# Binder edits against a thioredoxin-dependent peroxiredoxin

The target is a thioredoxin-dependent peroxiredoxin from the Terrabacteria group, possibly one domain of it. The binder is a 94-residue helical minibinder. Every trial put a pair of edits into the best design so far, called the baseline here.

Target: MNMKYLDIKLEASDDSTYSLRDFLGSKVVLYFYPKDNTSGCTVEAKDFTSLQSQYLEKGYKIIGVSRDSVKSHKNFITKQELNLLLLSDINEEMVKAFDVLKEKSMYGRTYMGIVRSTFVLDEEGKIIKEVRKVKVKEHAQILLNEL
Starting binder: ENRLFEALYEFLEAFVKEFELSEEIYKKLKEKFNPLIKELEKKFGGVNFTEEQIRKILSRIFEVMIPAYYKDDYENMIDFARKELIKLLEELIQ

Backbone model:
Amino acid sequence: MNMKYLDIKLEASDDSTYSLRDFLGSKVVLYFYPKDNTSGCTVEAKDFTSLQSQYLEKGYKIIGVSRDSVKSHKNFITKQELNLLLLSDINEEMVKAFDVLKEKSMYGRTYMGIVRSTFVLDEEGKIIKEVRKVKVKEHAQILLNEL
Amino acid sequence: ENRLFEALYEFLEAFVKEFELSEEIYKKLKEKFNPLIKELEKKFGGVNFTEEQIRKILSRIFEVMIPAYYKDDYENMIDFARKELIKLLEELIQ
């Protein structure tokens, strides 16, 4: 109902298909980023990778989402030595459900960009925290400290 | 006094910053973009373009570069911009 986002099914970097229902019973950090292999997205993904064991110790699984393909996600993971589950939202279903896809304008032209955002879901999949317009620097560490 | 070419250099910097392109990609783009600007200076350097014309030019090349960004087609990105730049500049000097 108001949690219909739990039913969206996306292919992932491990070649499996997931919905957020697959993670019920666990707390989840769900973060949205604009594009694989860009500078800010790389720093953010590396930071989450390095802190993943500490997040897990507090009961949180980390899931990244972008509009990149599974092939792009696999390349990103290999190239940047990441250890994360990345969901491929090619059809923009999850980014629209979380309202993180916004129209941007530059040089009089518009394009649709993901606003870097992080959501924390409880064991029932309810959003209990959200951070929008995330500044990448130290974001993963600061969020960990707050949880 | 030809502000177009200054604006084109600024354009690439702004594009790289907005889309967070890596130094590796930025270098590849500069390797094609800088010679393109020199070529245009030779052909159009005597023409005074208005600010509105400059904004239209930048708008057009931005529009063609965006799809290349989303496809990771950095190899052809500047070539797409080149085609539009030359076409538009020739139209504007008539």
């Amino acid at each position: 109902m108001n949690m219909k986002y739990l039913d969206i099914k996306l292919e992932a970097s491990d070649d499996s298909t997931y919905s957020l229902r697959d993670f019920l019973g666990s707390k989840v950090v769900l973060y949205f980023y604009p594009k694989d292999n860009t500078s800010g997205c790389t720093v953010e993904a590396k930071d989450f990778t390095s802190l993943q064991s500490q997040y897990l110790e507090k009961g949180y699984k980390i899931i990244g989402v972008s509009r990149d393909s599974v092939k792009s996600h696999k390349n990103f993971i290999t190239k940047q030595e990441l250890n994360l589950l990345l969901l491929s939202d090619i059809n923009e279903e999850m980014v629209k459900a979380f309202d993180v896809l916004k129209e941007k304008s530059m040089y009089g032209r518009t394009y649709m960009g993901i606003v870097r955002s992080t959501f924390v879901l409880d064991e029932e999949g309810k959003i209990i925290k959200e951070v929008r317009k995330v500044k990448v620097k130290e974001h993963a560490q600061i969020l960990l400290n707050e949880l | 006094e030809n502000r177009l070419f200054e604006a084109l250099y600024e354009f690439l910097e702004a594009f790289v910053k907005e889309f967070e392109l890596s130094e590796e990609i930025y270098k590849k783009l500069k390797e094609k973009f800088n010679p393109l600007i020199k070529e245009l200076e030779k052909k159009f350097g005597g023409v005074n373009f208005t600010e509105e014309q400059i904004r239209k030019i930048l708008s057009r090349i931005f529009e063609v570069m965006i799809p290349a960004y989303y496809k990771d087609d950095y190899e052809n990105m500047i070539d797409f911009a080149r085609k539009e730049l030359i076409k538009l500049l020739e139209e504007l000097i008539q």

Everything below is computed: a model predicted the structures and also decided how each design ranked, and no assay was run.

## The site

The binder faces a target strand region holding Lys104, Met106, Arg109, Tyr111 and Met112, with Tyr107 and Gly108 in an adjoining loop. Around it lie Lys35, the stretch from Asn37 to Cys41, Lys79 and Arg116. The surface is thus aromatic and greasy in the middle, with many positive charges around it.

In the starting design, binder helix 1 set Phe11 on Tyr107, Glu18 on Met106 and Phe19 on Tyr111. Helix 3 set Phe62 across Met106, Tyr107, Arg109 and Tyr111, beside Ser59 and Glu63. Glu20, in a loop, bonded to Ser39 and Gly40 and paired with Arg116. Glu24 paired with Lys79, and Asp72 with Lys35.

## Trial 1: p.Ala14Lys and p.Phe62Ile

Engineered into the baseline, this pair was predicted to preserve binding to the target, so the baseline stayed as it was. In helix 1, residue 14 touched Met106 and Tyr107 only lightly, as alanine or as lysine. In helix 3, Ile62 kept Met106 and Arg109 but lost the two tyrosines. Binder Phe15 now packed against Met106 and Ile66 against Tyr111, which may have made up for the smaller side chain.

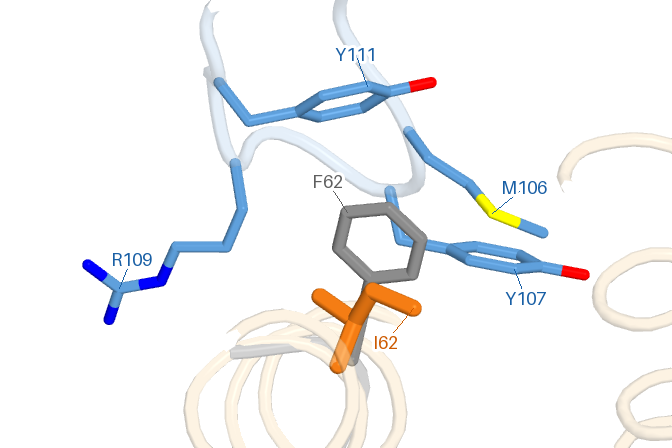
p.Phe62Ile near target Met106, Tyr107, Arg109 and Tyr111, with the old side chain gray, the new one orange and the target blue. Throughout, dashed lines are the polar contacts of just the one model drawn; the discussion ignores those that don't recur across predictions.

## Trial 2: p.Glu10Val and p.Phe62Trp

The predicted effect of this pair on binding, judged against the baseline, was a large reduction, and it was not carried forward. Glu10, in helix 1, had grazed Tyr107; Val10 had no lasting target contact. Trp62 still packed on Met106, Tyr107 and Arg109 but no longer on Tyr111, which Ile66 picked up. Tryptophan's extra bulk may suit this spot poorly, though the loss cannot be pinned on either edit.

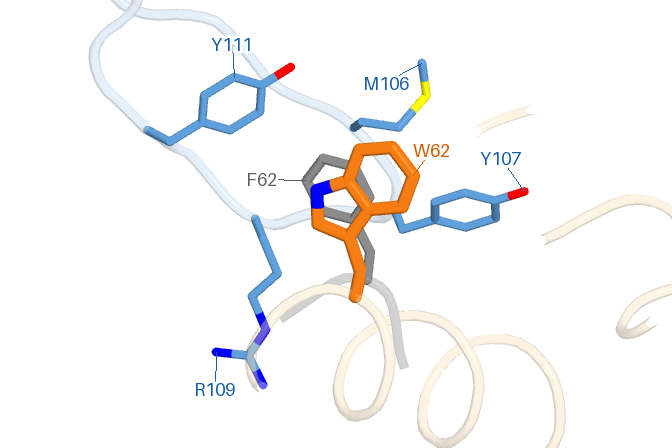
p.Phe62Trp near target Met106, Tyr107, Arg109 and Tyr111.

## Trial 3: p.Glu10Trp and p.Phe62Tyr

This pair probably impaired binding badly, by the model's ranking, and the baseline stood. The model could not place either new side chain with confidence, so there are no contacts from which to explain the drop. Tyrosine adds a polar hydroxyl to phenylalanine's ring, which may be unwelcome in a greasy setting, but the large tryptophan at position 10 is an equally open suspect.

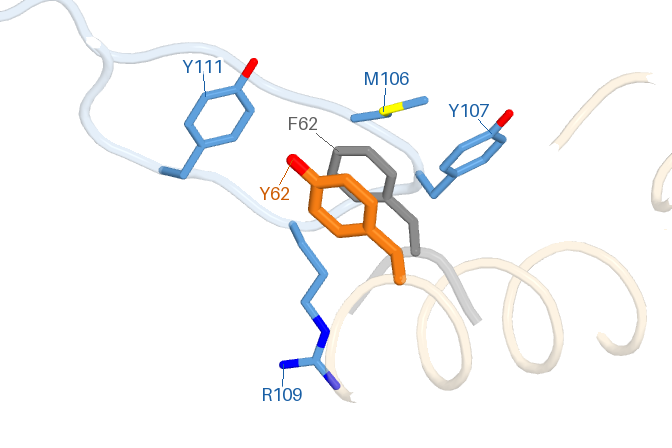
p.Phe62Tyr near target Met106, Tyr107, Arg109 and Tyr111.

## Trial 4: p.Glu10Leu and p.Phe11Met

With both edits in place, binding was expected to stay level with the baseline, which was kept. Leu10 grazed Tyr107 much as Glu10 had, and Met11 still packed on Tyr107. Methionine is also nonpolar and fairly large, which probably explains why it could stand in for Phe11. Elsewhere, Glu18 gained a salt bridge with Lys104, and Ile66 packed on Tyr111.

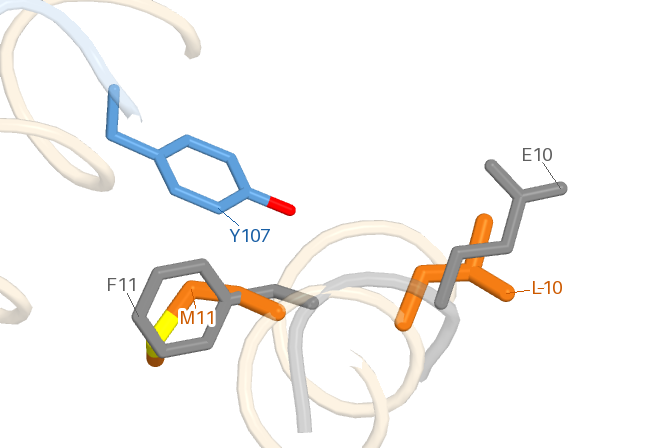
p.Phe11Met and p.Glu10Leu near target Tyr107.

## Trial 5: p.Glu20Arg and p.Tyr70Phe

Versus the baseline, this variant was predicted to be the weaker binder, and it was dropped. Glu20 had bonded to Ser39 and the backbone of Gly40 and paired with Arg116; Arg20 only brushed Thr38. In helix 3, Tyr70 had hydrogen-bonded to the backbone of Met112, which Phe70, lacking a hydroxyl, could not do. Putting a positive charge near Arg116 is a likely part of the problem, but the two losses came together.

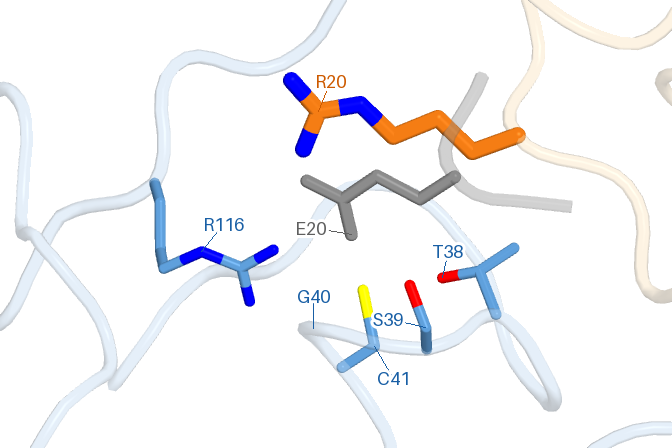
p.Glu20Arg near target Thr38, Ser39, Gly40, Cys41 and Arg116.

## Trial 6: p.Glu20Gln and p.Glu63Ser

These edits rendered the binder neither more nor less potent in the model's estimate, and the baseline remained. Gln20 kept a backbone-to-backbone hydrogen bond with Ser39 but lost the salt bridge with Arg116 and the bond to Gly40. Ser63, in helix 3, still packed on Arg109 without Glu63's salt bridge. Neither salt bridge seems essential, perhaps because both replacements are still polar and add no positive charge.

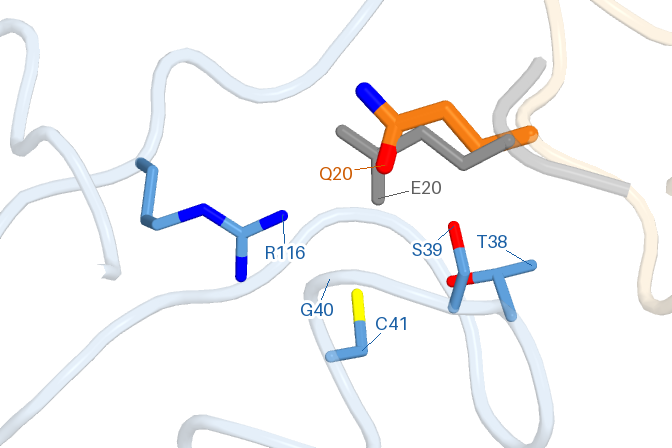
p.Glu20Gln near target Thr38, Ser39, Gly40, Cys41 and Arg116.

## Trial 7: p.Phe62Thr and p.Glu63Gln

Engineered into the baseline, this pair was predicted to tighten binding to the target, and it became the new baseline. Thr62 packed on Met106 and Arg109 only, giving up both tyrosines. Gln63 stayed on Arg109, with a hydrogen bond in place of the salt bridge. Phe15 now packed on Met106, and Ile66 and Tyr70 on Tyr111. The smaller residue 62 may have let these neighbors settle closer, though the share of each edit is unknown.

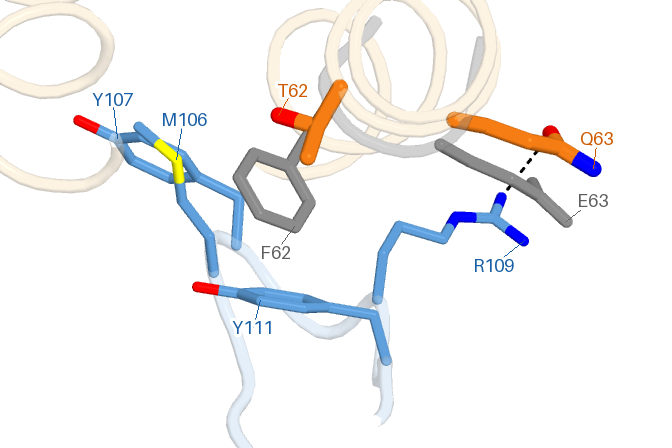
p.Phe62Thr and p.Glu63Gln near target Met106, Tyr107, Arg109 and Tyr111.

## Trial 8: p.Ser59Asn and p.Ile66Trp

The predicted effect of this pair, judged against the new baseline, was a large reduction, so neither edit was kept. Both positions are in helix 3. Ser59 had bonded to the backbone of Tyr107 and to Arg109; Asn59 kept those side-chain bonds, but the bond from its own backbone to Arg109 was gone. Trp66 still packed on Tyr111, while Tyr70 left Tyr111 and bonded to the backbone of Arg67. Both new side chains are larger, and crowding is a plausible cause.

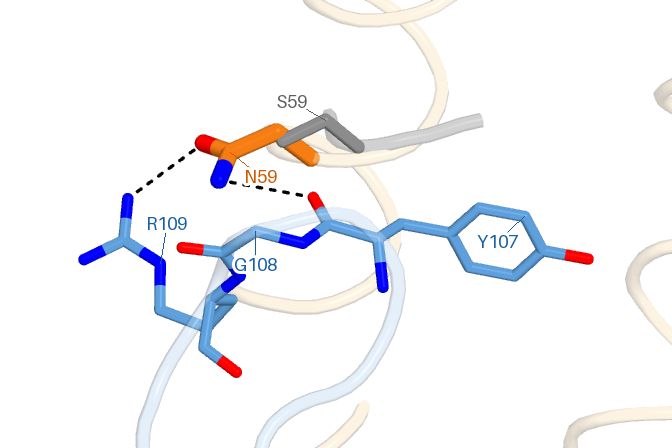
p.Ser59Asn near target Tyr107, Gly108 and Arg109.

## Trial 9: p.Ala14Asp and p.Thr62Met

This pair probably improved binding, according to the prediction, and was carried forward. Asp14 packed on Tyr107 and hydrogen-bonded to it, where Ala14 had made only light contact. Met62 regained Tyr107 while holding Met106 and Arg109. Phe15 and Tyr70 gave up the packing they had gained earlier. A long, flexible, nonpolar side chain seems to suit position 62, but the gain belongs to the pair.

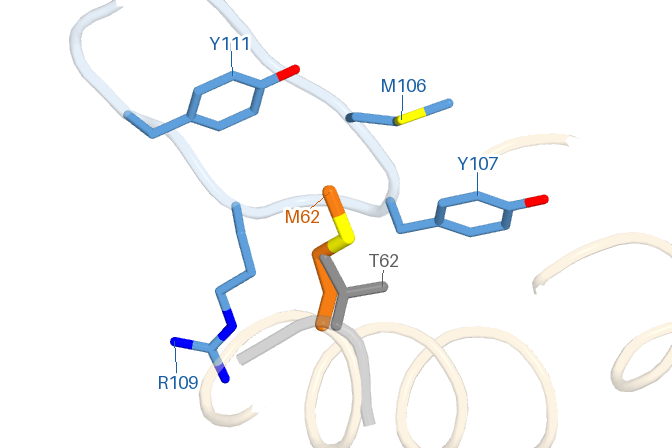
p.Thr62Met near target Met106, Tyr107, Arg109 and Tyr111.

## Trial 10: p.Ile25His and p.Pro67Glu

With this pair in place, binding was expected to increase relative to the baseline, and both edits were kept. The contacts say little about why. His25, in helix 2, only grazed Asn37, which Ile25 had not reached, and residue 67, in helix 3, had no lasting target contact before or after. Proline often fits poorly inside a helix, so its removal may have helped the binder's own fold.

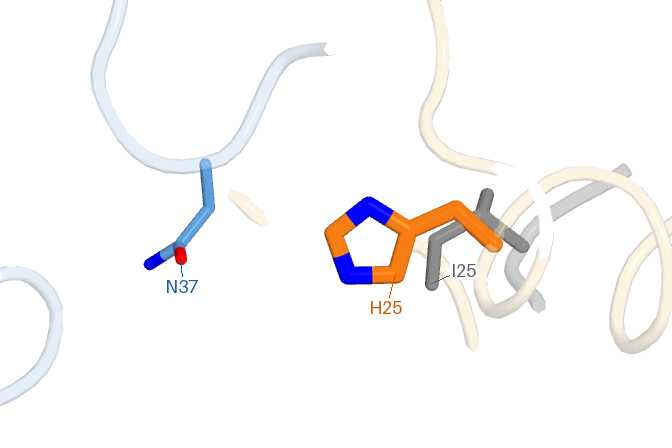
p.Ile25His near target Asn37.

## Trial 11: p.Gln63Glu and p.Ile66Leu

Versus the baseline, this variant was predicted to be an equally good binder, and the baseline was left alone. Glu63 restored the salt bridge with Arg109 in place of Gln63's hydrogen bond, and Leu66 packed on Tyr111 as Ile66 had. Met62 also reached Tyr111, while Tyr70 lost its bond to the backbone of Met112. Both swaps were between similar side chains, which fits the flat result.

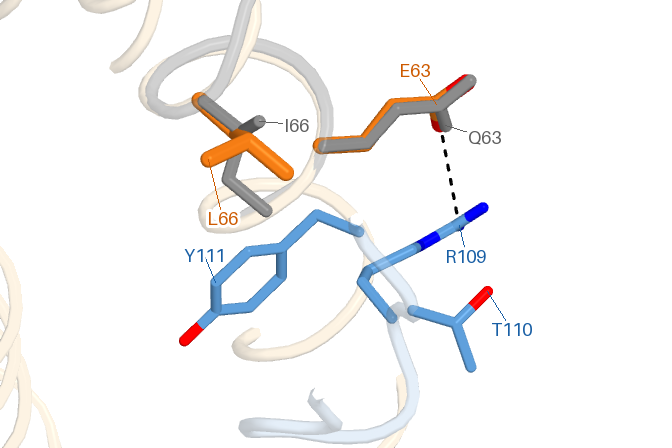
p.Ile66Leu and p.Gln63Glu near target Arg109, Thr110 and Tyr111.

## Trial 12: p.Glu18Gln and p.Gln63Asp

These edits rendered the binder less potent, by prediction, and were not kept. Glu18, in helix 1, had paired with Lys104, packed on Met106 and Tyr111 and bonded to Tyr111. Gln18 kept Met106 and the hydrogen bond, but without a charge it could not form the salt bridge. Asp63 did pair with Arg109, yet Ser59 lost its hydrogen bonds to that residue. Either change could account for the drop.

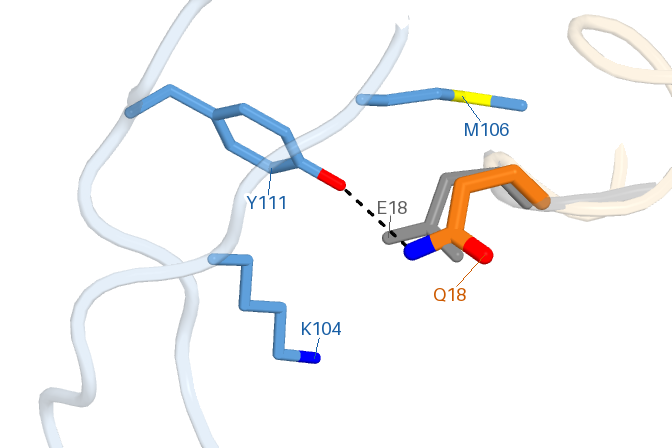
p.Glu18Gln near target Lys104, Met106 and Tyr111.

## Trial 13: p.Glu31Lys and p.Ile93Lys

Engineered into the baseline, this pair was predicted to preserve binding, and the baseline did not move. Residue 31, in helix 2, and residue 93, in helix 4, had no lasting target contact before or after. Edits this far from the interface would be expected to matter little.

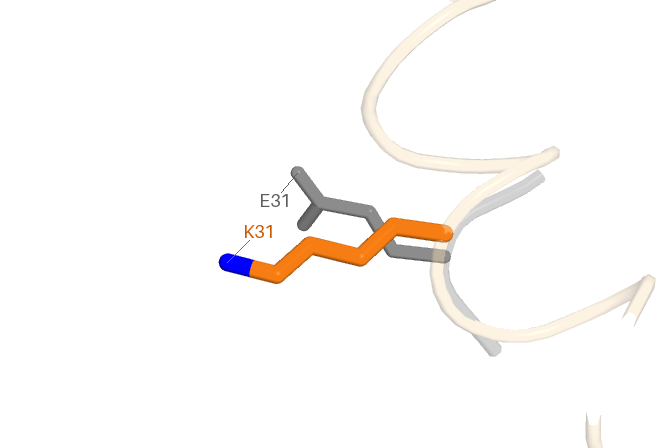
p.Glu31Lys, with no target residue close enough to be drawn.

## Trial 14: p.Asp14Glu and p.Glu20Met

The predicted effect of this pair, judged against the baseline, was a reduction, and it was set aside. Glu14 kept the hydrogen bond to Tyr107 but not the packing on Met106 and Tyr107. Met20 held Ser39 through its backbone and packed on Pro34, but lost the bond to Gly40 and the salt bridge with Arg116. A nonpolar side chain probably suits this polar, positively charged corner poorly, though residue 14 may share the blame.

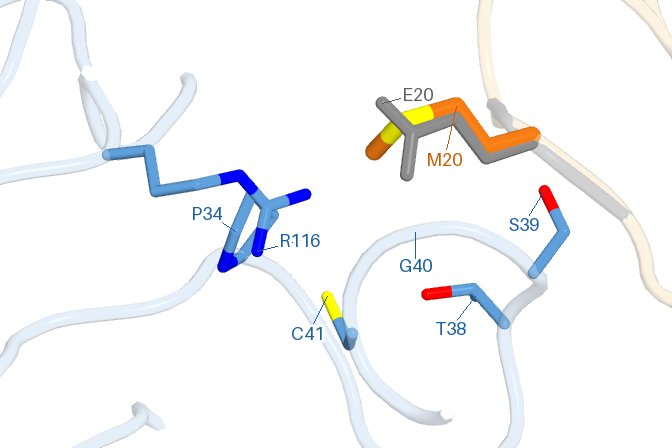
p.Glu20Met near target Pro34, Thr38, Ser39, Gly40, Cys41 and Arg116.

## Trial 15: p.Leu21His and p.Tyr74Asp

This pair probably impaired binding, in the model's view, and the baseline stood. Residue 21, in a loop, grazed Ser39 both before and after. Tyr74, in helix 4, had lightly touched Lys35, and Asp74 did not. Met62 even gained packing on Tyr111. These small shifts do not explain the loss.

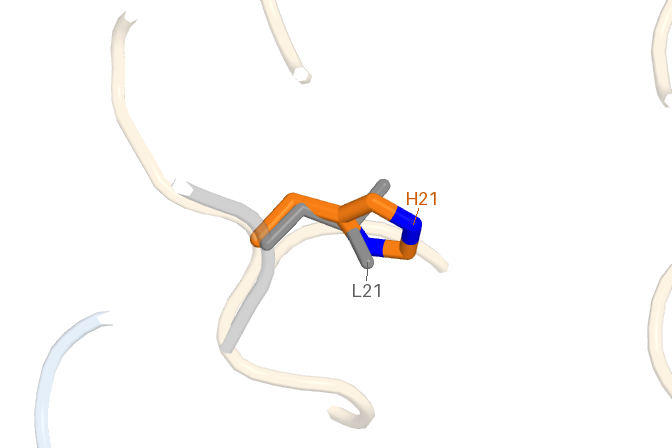
p.Leu21His, with no target residue close enough to be drawn.

## Trial 16: p.Phe19Leu and p.Ser59Gln

With both edits in place, binding was expected to fall far below the baseline, so neither was adopted. Leu19 still packed on Tyr111. Gln59 moved to Gly108, giving up the bonds to Tyr107 and Arg109, and Glu18 lost both its salt bridge with Lys104 and its hold on Tyr111. Met62 and Tyr70 packed on Tyr111 instead. The longer side chain at position 59 may have disturbed its surroundings, but p.Phe19Leu came with it.

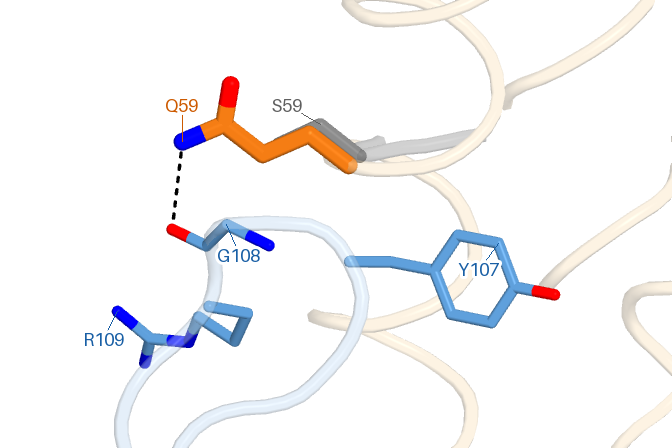
p.Ser59Gln near target Tyr107, Gly108 and Arg109.

## The resulting design

The best design carries p.Ala14Asp, p.Ile25His, p.Phe62Met, p.Glu63Gln and p.Pro67Glu, and is predicted to bind far better than the starting one.

Final binder: ENRLFEALYEFLEDFVKEFELSEEHYKKLKEKFNPLIKELEKKFGGVNFTEEQIRKILSRIMQVMIEAYYKDDYENMIDFARKELIKLLEELIQ

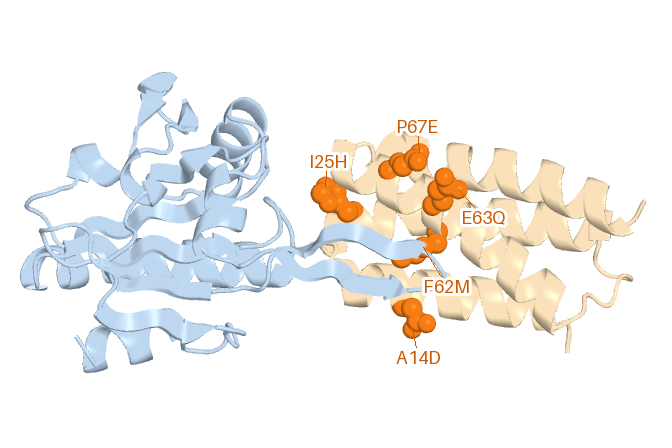
The whole final complex, with the target pale blue, the binder pale orange and the side chains that differ from the start as orange spheres.

## What this target wants from a binder

The predictions favor a nonpolar patch over Met106, Tyr107 and Tyr111, ringed by polar and acidic side chains. Residues 11, 19, 62 and 66 form the patch. Methionine served at 11, and leucine at 66, without predicted loss. At 62, methionine belonged to the best design, while tryptophan and tyrosine each appeared in pairs that ranked far worse, so large or hydroxylated rings there look risky. Tryptophan at 66 is similarly doubtful.

Position 59 seems to want a small serine, which bonds to Tyr107 and Arg109; the pairs with asparagine or glutamine there both ranked far worse. Facing Arg109, position 63 accepted glutamine, glutamate or serine, so a charge is optional.

Acidic residues suit much of the rim. Glu18 is worth keeping for Lys104 and Tyr111, and Asp14 for Tyr107, although glutamate at 14 came with a loss. At 20, glutamate or glutamine is favored over arginine or methionine. Glu24 and Asp72, which pair with Lys79 and Lys35, were never varied.

Since edits were always tried in pairs, these lessons are leads to test one at a time.